The binder covers a largely helical patch on an anti-anti-sigma factor from Azoarcus, where hydrophobic side chains lie among polar ones and loops form the edges. It is a nanobody, with three binding loops (CDR1 to CDR3) on a supporting framework. Every structure and binding effect described here is computed, not measured.

Target: MSHPADTDQPDAEDRLRVALTGDVDIYAAETLKAQLLDQLLRTRVLELDLAEVSLIDTAGMQILVLLKRTAEREGRELRLSQHSATAAEAIQFLGLGPFFGDPLPIQPQWT

Starting nanobody: QVQLQESGGGLVQAGGSLRLSCAASGNTFGIDVMGWYRQAPGKEREFVAAINRGGTTFYADSVKGRFTISRDNAKNTVYLQMNSLKPEDTAVYYCASFPRLYWGQGTQVTVSS

Folding the sequences together gives this model.
């Protein structure tokens, strides 16, 4: 299964934007992990566009956690943006909003 | 279609322990994660802990080291062992599932000083 990421042209060595698409899950996990770690280490800022994420499970979420921790350890920056409703809900459900630090939609369905 | 039933709440003195249970009934196909949220009076509902079918756990920083989540997949039941309870842990605790978001009715935990 091909990984759901689609790489944009890098913005000069300082920033790279990558779109994640489709299912970010256990079946895509090893390929996606390898690709995204490589991309993270090639830039100072990696932005992951989550608009086209249709599903993310805990394996996918743990890849994002690994990327964030690796970015901090290596003096780089991970940014998540354009969250699909599914991606935002998964981050909120697992209590990871403060960990990632990126803006999320407020979801009143939980109150 | 899926019902989540919490139990185990109650009144306990600071420093004490409680164990919450959440049993899922009905067709749980497609549910991977079960977890706990809590809501104290006048505050928003906040994440406490979650666990997936494979046993991977997630905790809020405020409860790490004091609370332990576990699950029995054969019984479709999740447990929250709460140790070293503090008055600020006082809240209604809700069980929830993901994906396919279902909520239980809540169980009250009150920690007195």
């Amino acid at each position: 299964m091909s990984h759901p990421a689609d790489t944009d042209q890098p913005d000069a060595e300082d920033r790279l934007r990558v779109a994640l698409t489709g299912d970010v899950d256990i079946y895509a996990a090893e390929t996606l992990k390898a690709q995204l770690l490589d991309q993270l280490l090639r830039t100072r800022v990696l932005e992951l566009d989550l608009a086209e994420v249709s599903l993310i499970d805990t394996a996918g979420m743990q890849i994002l956690v690994l990327l964030k921790r690796t970015a901090e350890r290596e003096g780089r920056e991970l940014r998540l943006s354009q969250h699909s409703a599914t991606a935002a809900e998964a981050i909120q459900f697992l209590g990871l909003g403060p960990f990632f630090g990126d803006p999320l939609p407020i979801q009143p369905q939980w109150t | 279609q899926v019902q989540l039933q919490e139990s185990g709440g109650g009144l306990v003195q600071a420093g004490g322990s409680l164990r919450l249970s959440c049993a899922a009934s009905g067709n749980t196909f497609g549910i991977d994660v079960m977890g706990w949220y809590r809501q104290a009076p006048g505050k928003e509902r906040e994440f406490v802990a979650a666990i997936n079918r494979g046993g991977t756990t997630f905790y809020a920083d405020s409860v790490k080291g004091r609370f332990t989540i576990s699950r029995d997949n054969a019984k479709n039941t999740v447990y929250l062992q709460m140790n070293s309870l503090k008055p600020e842990d006082t809240a209604v605790y809700y069980c929830a599932s993901f994906p396919r978001l279902y909520w239980g009715q809540g169980t009250q935990v009150t920690v007195s000083s």

Numbering is sequential along each chain, not by an antibody scheme. At the start, nanobody V33, Y37, A96, F98 and L101 gather around target F93, while nanobody F58 rests against target T58, Q62 and L94. Each variant mutates the working design, meaning the best so far, and is compared with it. Mutations are always in the nanobody.

## Variant 1: S97E

Does S97E, in CDR3, impair binding to the target?

Result: Yes, predicted binding is severely impaired. The serine only grazes target F93, and with glutamate no reliable complex emerges. Negative charge may be unwelcome here, or the longer side chain may disturb the loop.

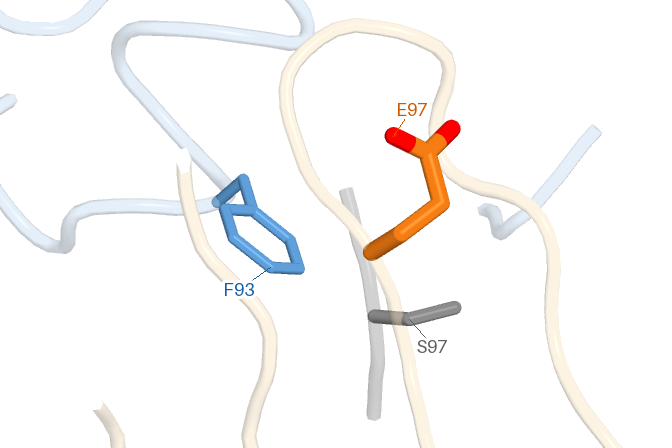
S97E beside target F93, with the old side chain gray, the new one orange and target residues blue. Here and below, any dashes link polar atoms that lie close in one sampled model; the text goes by what most predictions agree on, which may be fewer bonds.

## Variant 2: T56S

Does T56S, in CDR2, strengthen or weaken the complex?

Result: It greatly weakens the modelled complex, leaving its arrangement uncertain. The threonine makes only glancing contact with target Q62, which hardly explains the loss. Its branching methyl group, absent from serine, may help shape the loop.

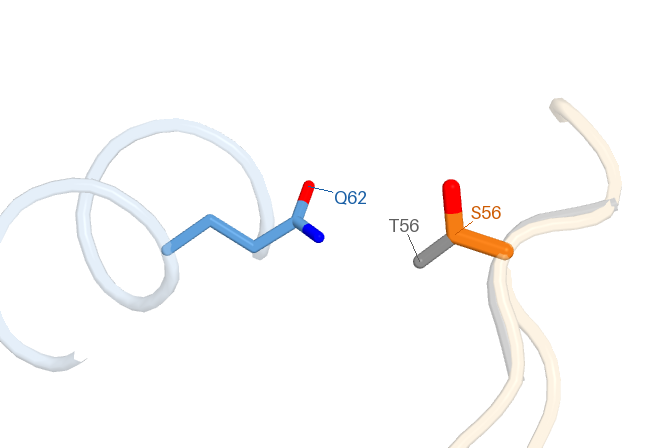
T56S near target Q62, overlaid on the earlier pose.

## Variant 3: S97Y

If the working design acquires S97Y, which way would binding move?

Result: Far downward, by prediction. An aromatic ring might seem a good partner for target F93, but the serine's faint contact gives way to no dependable pose. Tyrosine may fit this part of CDR3 poorly.

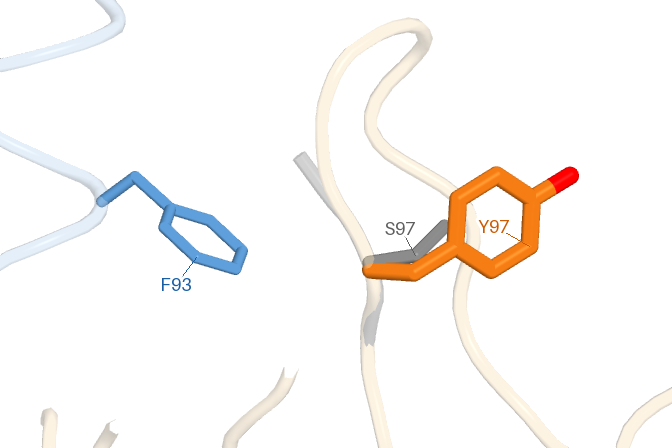
S97Y near target F93, overlaid on the earlier pose.

## Variant 4: L101N

With L101N, in CDR3, is binding tightened or loosened?

Result: Much loosened, by the look of the model. Leucine packs against target F93, whereas the asparagine variant cannot be placed with confidence. A polar amide is probably a poor substitute for hydrocarbon against that ring.

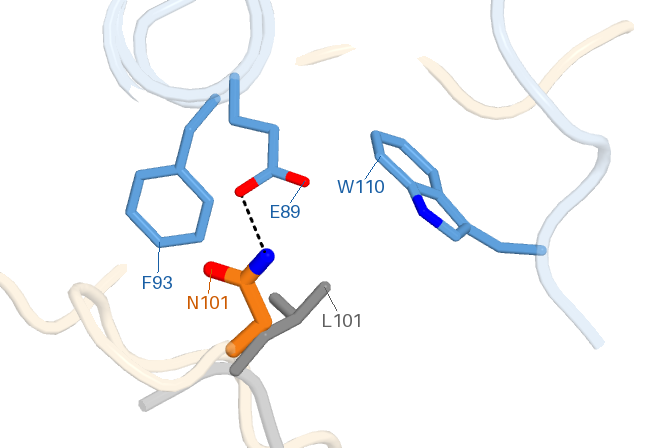
L101N with target E89, F93 and W110.

## Variant 5: D32G

What do you predict D32G, in CDR1, does to complex formation?

Result: Complex formation is predicted to be disfavored. The aspartate just brushes target T58, and glycine leaves the docking uncertain. Removing the side chain offers no new contact and may make the loop floppier.

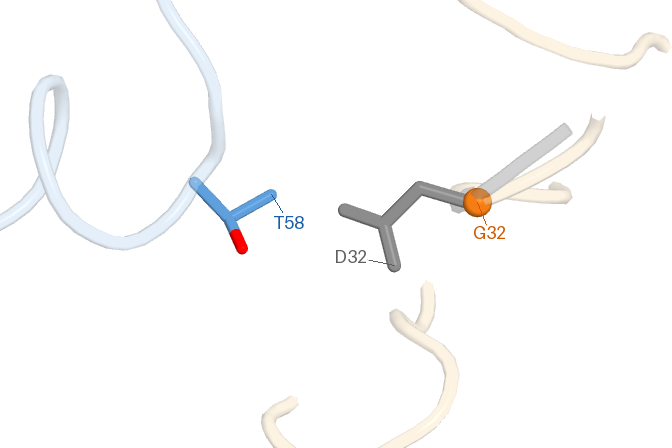
D32G near target T58, overlaid on the earlier pose.

## Variant 6: G35R

Does G35R, at the end of CDR1, impair binding?

Result: Yes, computed binding suffers badly. The glycine sits at the fringe of target F93, and arginine yields no trustworthy pose. There is probably little room for a long, charged side chain beside that hydrophobic cluster.

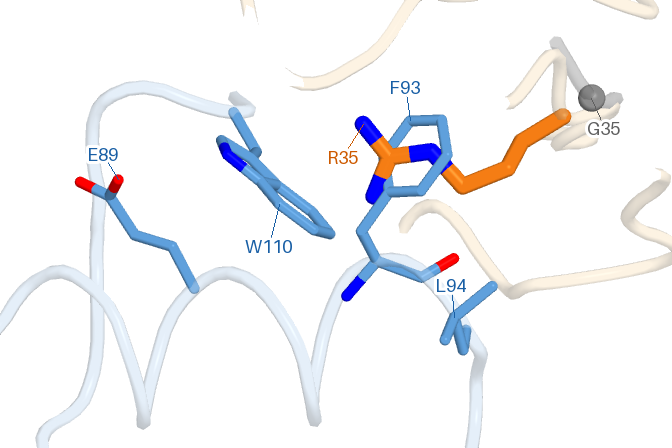
G35R with target E89, F93, L94 and W110, overlaid on the earlier pose.

## Variant 7: F98R

Does F98R, in CDR3, strengthen or weaken the complex?

Result: It is predicted to weaken it. Phenylalanine lies against target E89, A90 and F93, while the arginine variant has no convincing placement. Any attraction to E89 apparently cannot replace the ring's packing.

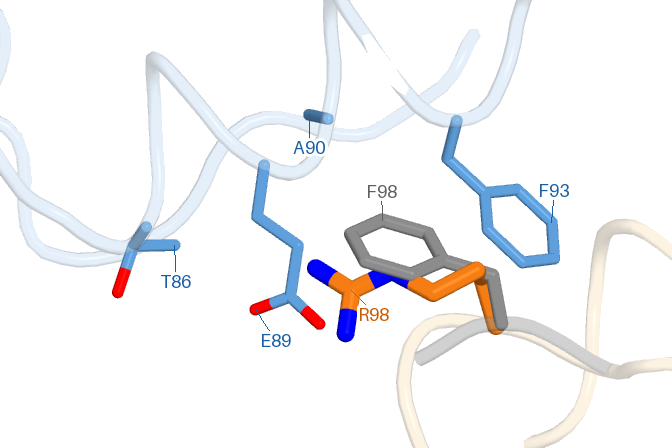
F98R with target T86, E89, A90 and F93.

## Variant 8: D32R

Suppose the working design acquires D32R: which way would binding move?

Result: Upward, the model suggests. Where aspartate scarcely meets target T58, arginine forms salt bridges with target D23 and D25 and packs against L55. Nanobody V33 and N52 also gain contact with target D57, N52 through a hydrogen bond as well as packing.

Since glycine fares poorly here, the benefit probably comes from arginine's reach and positive charge, beyond simply removing an acid. D32R joins the working design.

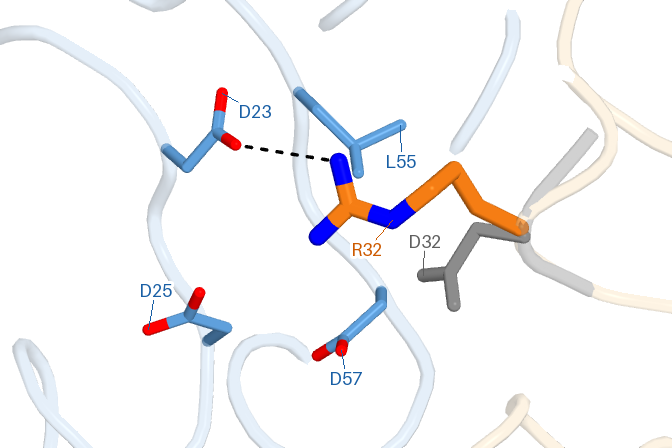
D32R with target D23, D25, L55 and D57, the old binder overlaid on the new pose.

## Variant 9: I51N

With I51N, in CDR2, is binding tightened or loosened?

Result: Loosened, according to the prediction. Both residues only skim target T58. Elsewhere, nanobody V33 and F47 gain contacts with target T58 and G95 respectively, but N52 loses its packing on target D57. Isoleucine may support CDR2 from within, holding its neighbor in place.

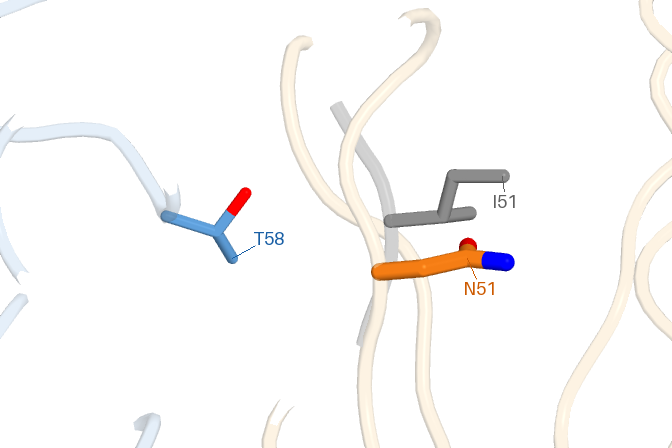
I51N beside target T58.

## Variant 10: A50Q

How do you expect A50Q, in CDR2, to affect complex formation?

Result: Complex formation is predicted to be strongly disfavored. Alanine lightly touches target T58, F93 and L94, and glutamine leaves no credible pose. Light contact need not mean spare room: this space probably suits only a small residue.

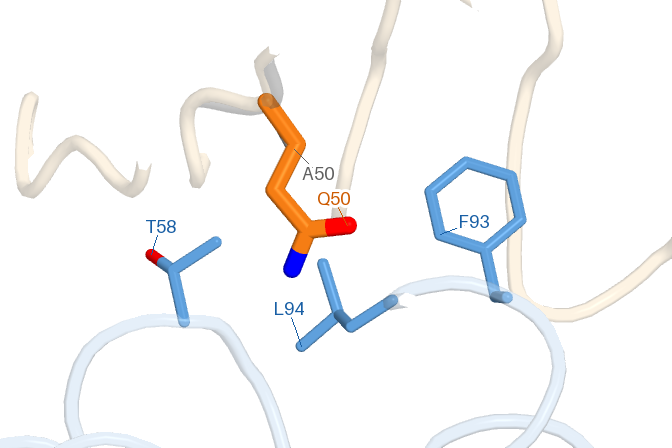
A50Q with target T58, F93 and L94, overlaid on the earlier pose.

## Variant 11: F58R and L101V

Do F58R in CDR2 and L101V in CDR3 together impair binding?

Result: Yes, predicted binding falls sharply, and the pose becomes unreliable. In the working design, F58 packs against target T58, Q62, V65, L94 and L96, and L101 against target F93 and W110. Arginine brings charge to one hydrophobic contact and valine shortens the other, so either or both could be responsible.

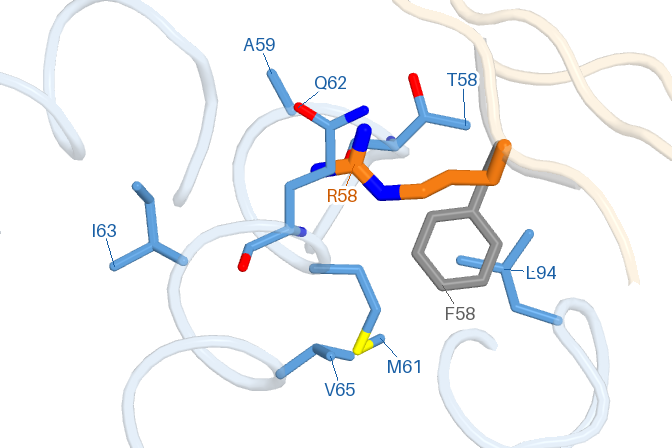
F58R with target residues including T58, Q62, V65 and L94, overlaid on the earlier pose.

## Variant 12: S97K

Does S97K strengthen or weaken the complex?

Result: It strengthens the modelled complex. Lysine, like serine, only grazes target F93, so the contacts do not explain the gain. Its flexibility and positive charge may suit a position where glutamate and tyrosine fare badly, though those were tried before D32R. S97K is carried forward.

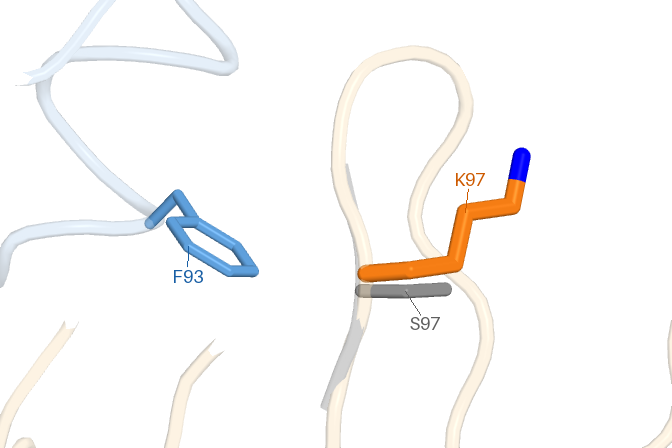
S97K beside target F93.

## Variant 13: R100Y

If the working design takes on R100Y, in CDR3, where would binding go?

Result: Downward, in the prediction. Both residues make a backbone hydrogen bond with target E89, so that contact cannot account for the drop. Losing a positive charge near the glutamate might.

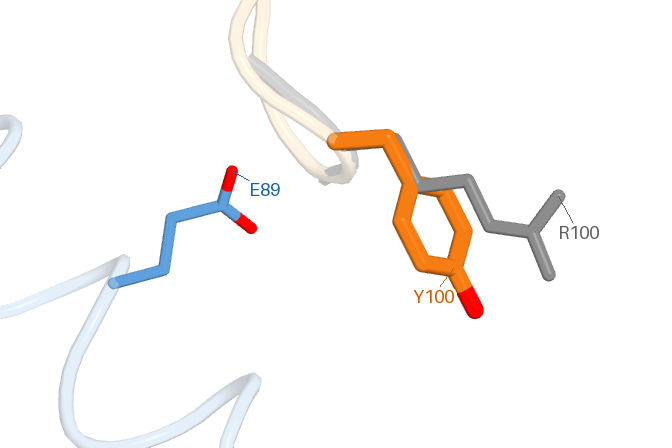
R100Y beside target E89.

## Variant 14: F58Y

With F58Y, is binding tightened or loosened?

Result: Greatly loosened, as modelled. Phenylalanine nestles against target T58, Q62, V65 and L96, yet one added hydroxyl leaves no well-defined complex. The site may be too snug or too hydrophobic for a polar tip, which would also fit the loss with the pair containing F58R.

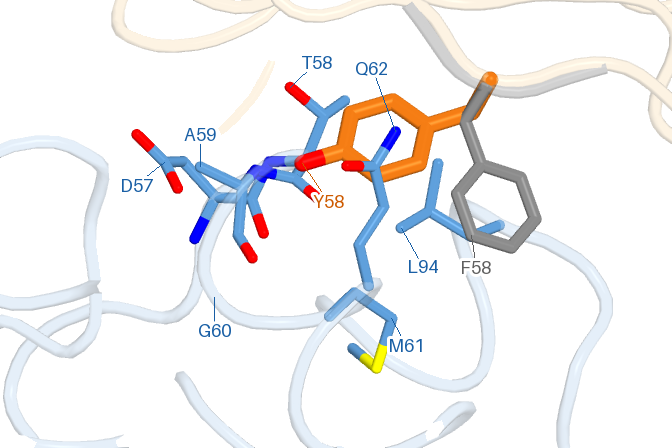
F58Y with target residues including T58, Q62 and L94, overlaid on the earlier pose.

## Variant 15: R100N

What outcome do you predict for complex formation with R100N?

Result: Complex formation is predicted to be disfavored. The backbone hydrogen bond with target E89 again survives, and nanobody F58 even gains contact with target L94. With two neutral replacements of different sizes falling short, arginine's charge seems the likeliest missing ingredient.

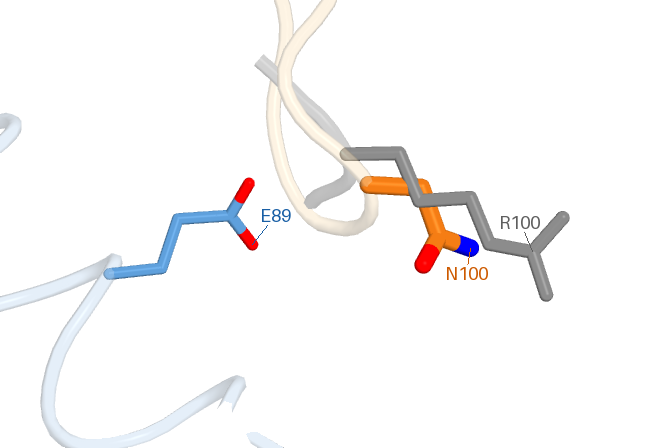
R100N beside target E89.

## Variant 16: V33M and T56I

Do V33M in CDR1 and T56I in CDR2 together impair binding?

Result: No, they improve predicted binding. Valine packs against target D57 and F93, and the longer methionine keeps both while reaching T58 and L94. Isoleucine preserves the contacts threonine now makes: a backbone hydrogen bond with target T58 and packing against T58 and A59. Unlike serine, it also keeps the branched shape. Nanobody F58 trades contact with target Q62 for L94.

Methionine's wider reach is a plausible explanation, but neither mutation is tested alone. Both are kept.

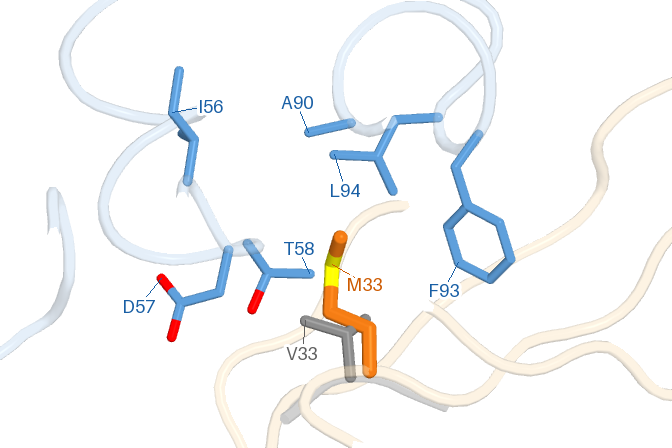
V33M with target residues including D57, T58, F93 and L94.

## What the target wants

The best design carries D32R, V33M, T56I and S97K, and is predicted to bind far better than the starting nanobody, with a confidently modelled interface.

Final nanobody: QVQLQESGGGLVQAGGSLRLSCAASGNTFGIRMMGWYRQAPGKEREFVAAINRGGITFYADSVKGRFTISRDNAKNTVYLQMNSLKPEDTAVYYCAKFPRLYWGQGTQVTVSS

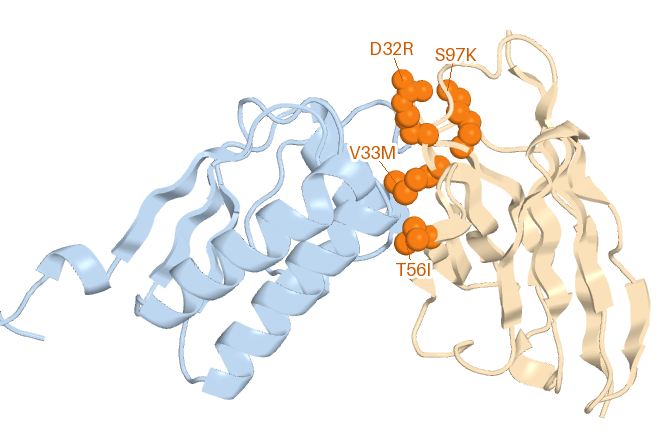
The final complex, with the target pale blue, the nanobody pale orange and side chains that differ from the start as orange spheres.

The predictions favor hydrophobic cover for target F93, supplied by nanobody M33, Y37, A96, F98 and L101, with Y37 also hydrogen bonding to the backbone of target Q92 and F93. They favor phenylalanine at nanobody position 58, against target V65, L94 and L96. Nearby, nanobody N52 hydrogen bonds to target D57 and T58, and a branched residue appears to suit position 56.

Around this core, they favor positive side chains at nanobody positions 32, 97 and 100. R32 keeps its packing on target L55 in the final model, although its salt bridges do not appear there, so those are less certain.

The predictions argue against bulk at nanobody positions 35 and 50, glycine at 32, serine at 56, and glutamate or tyrosine at 97. They also discourage polar or charged replacements for the hydrophobic residues at 51, 58, 98 and 101, even one as modest as an added hydroxyl on F58.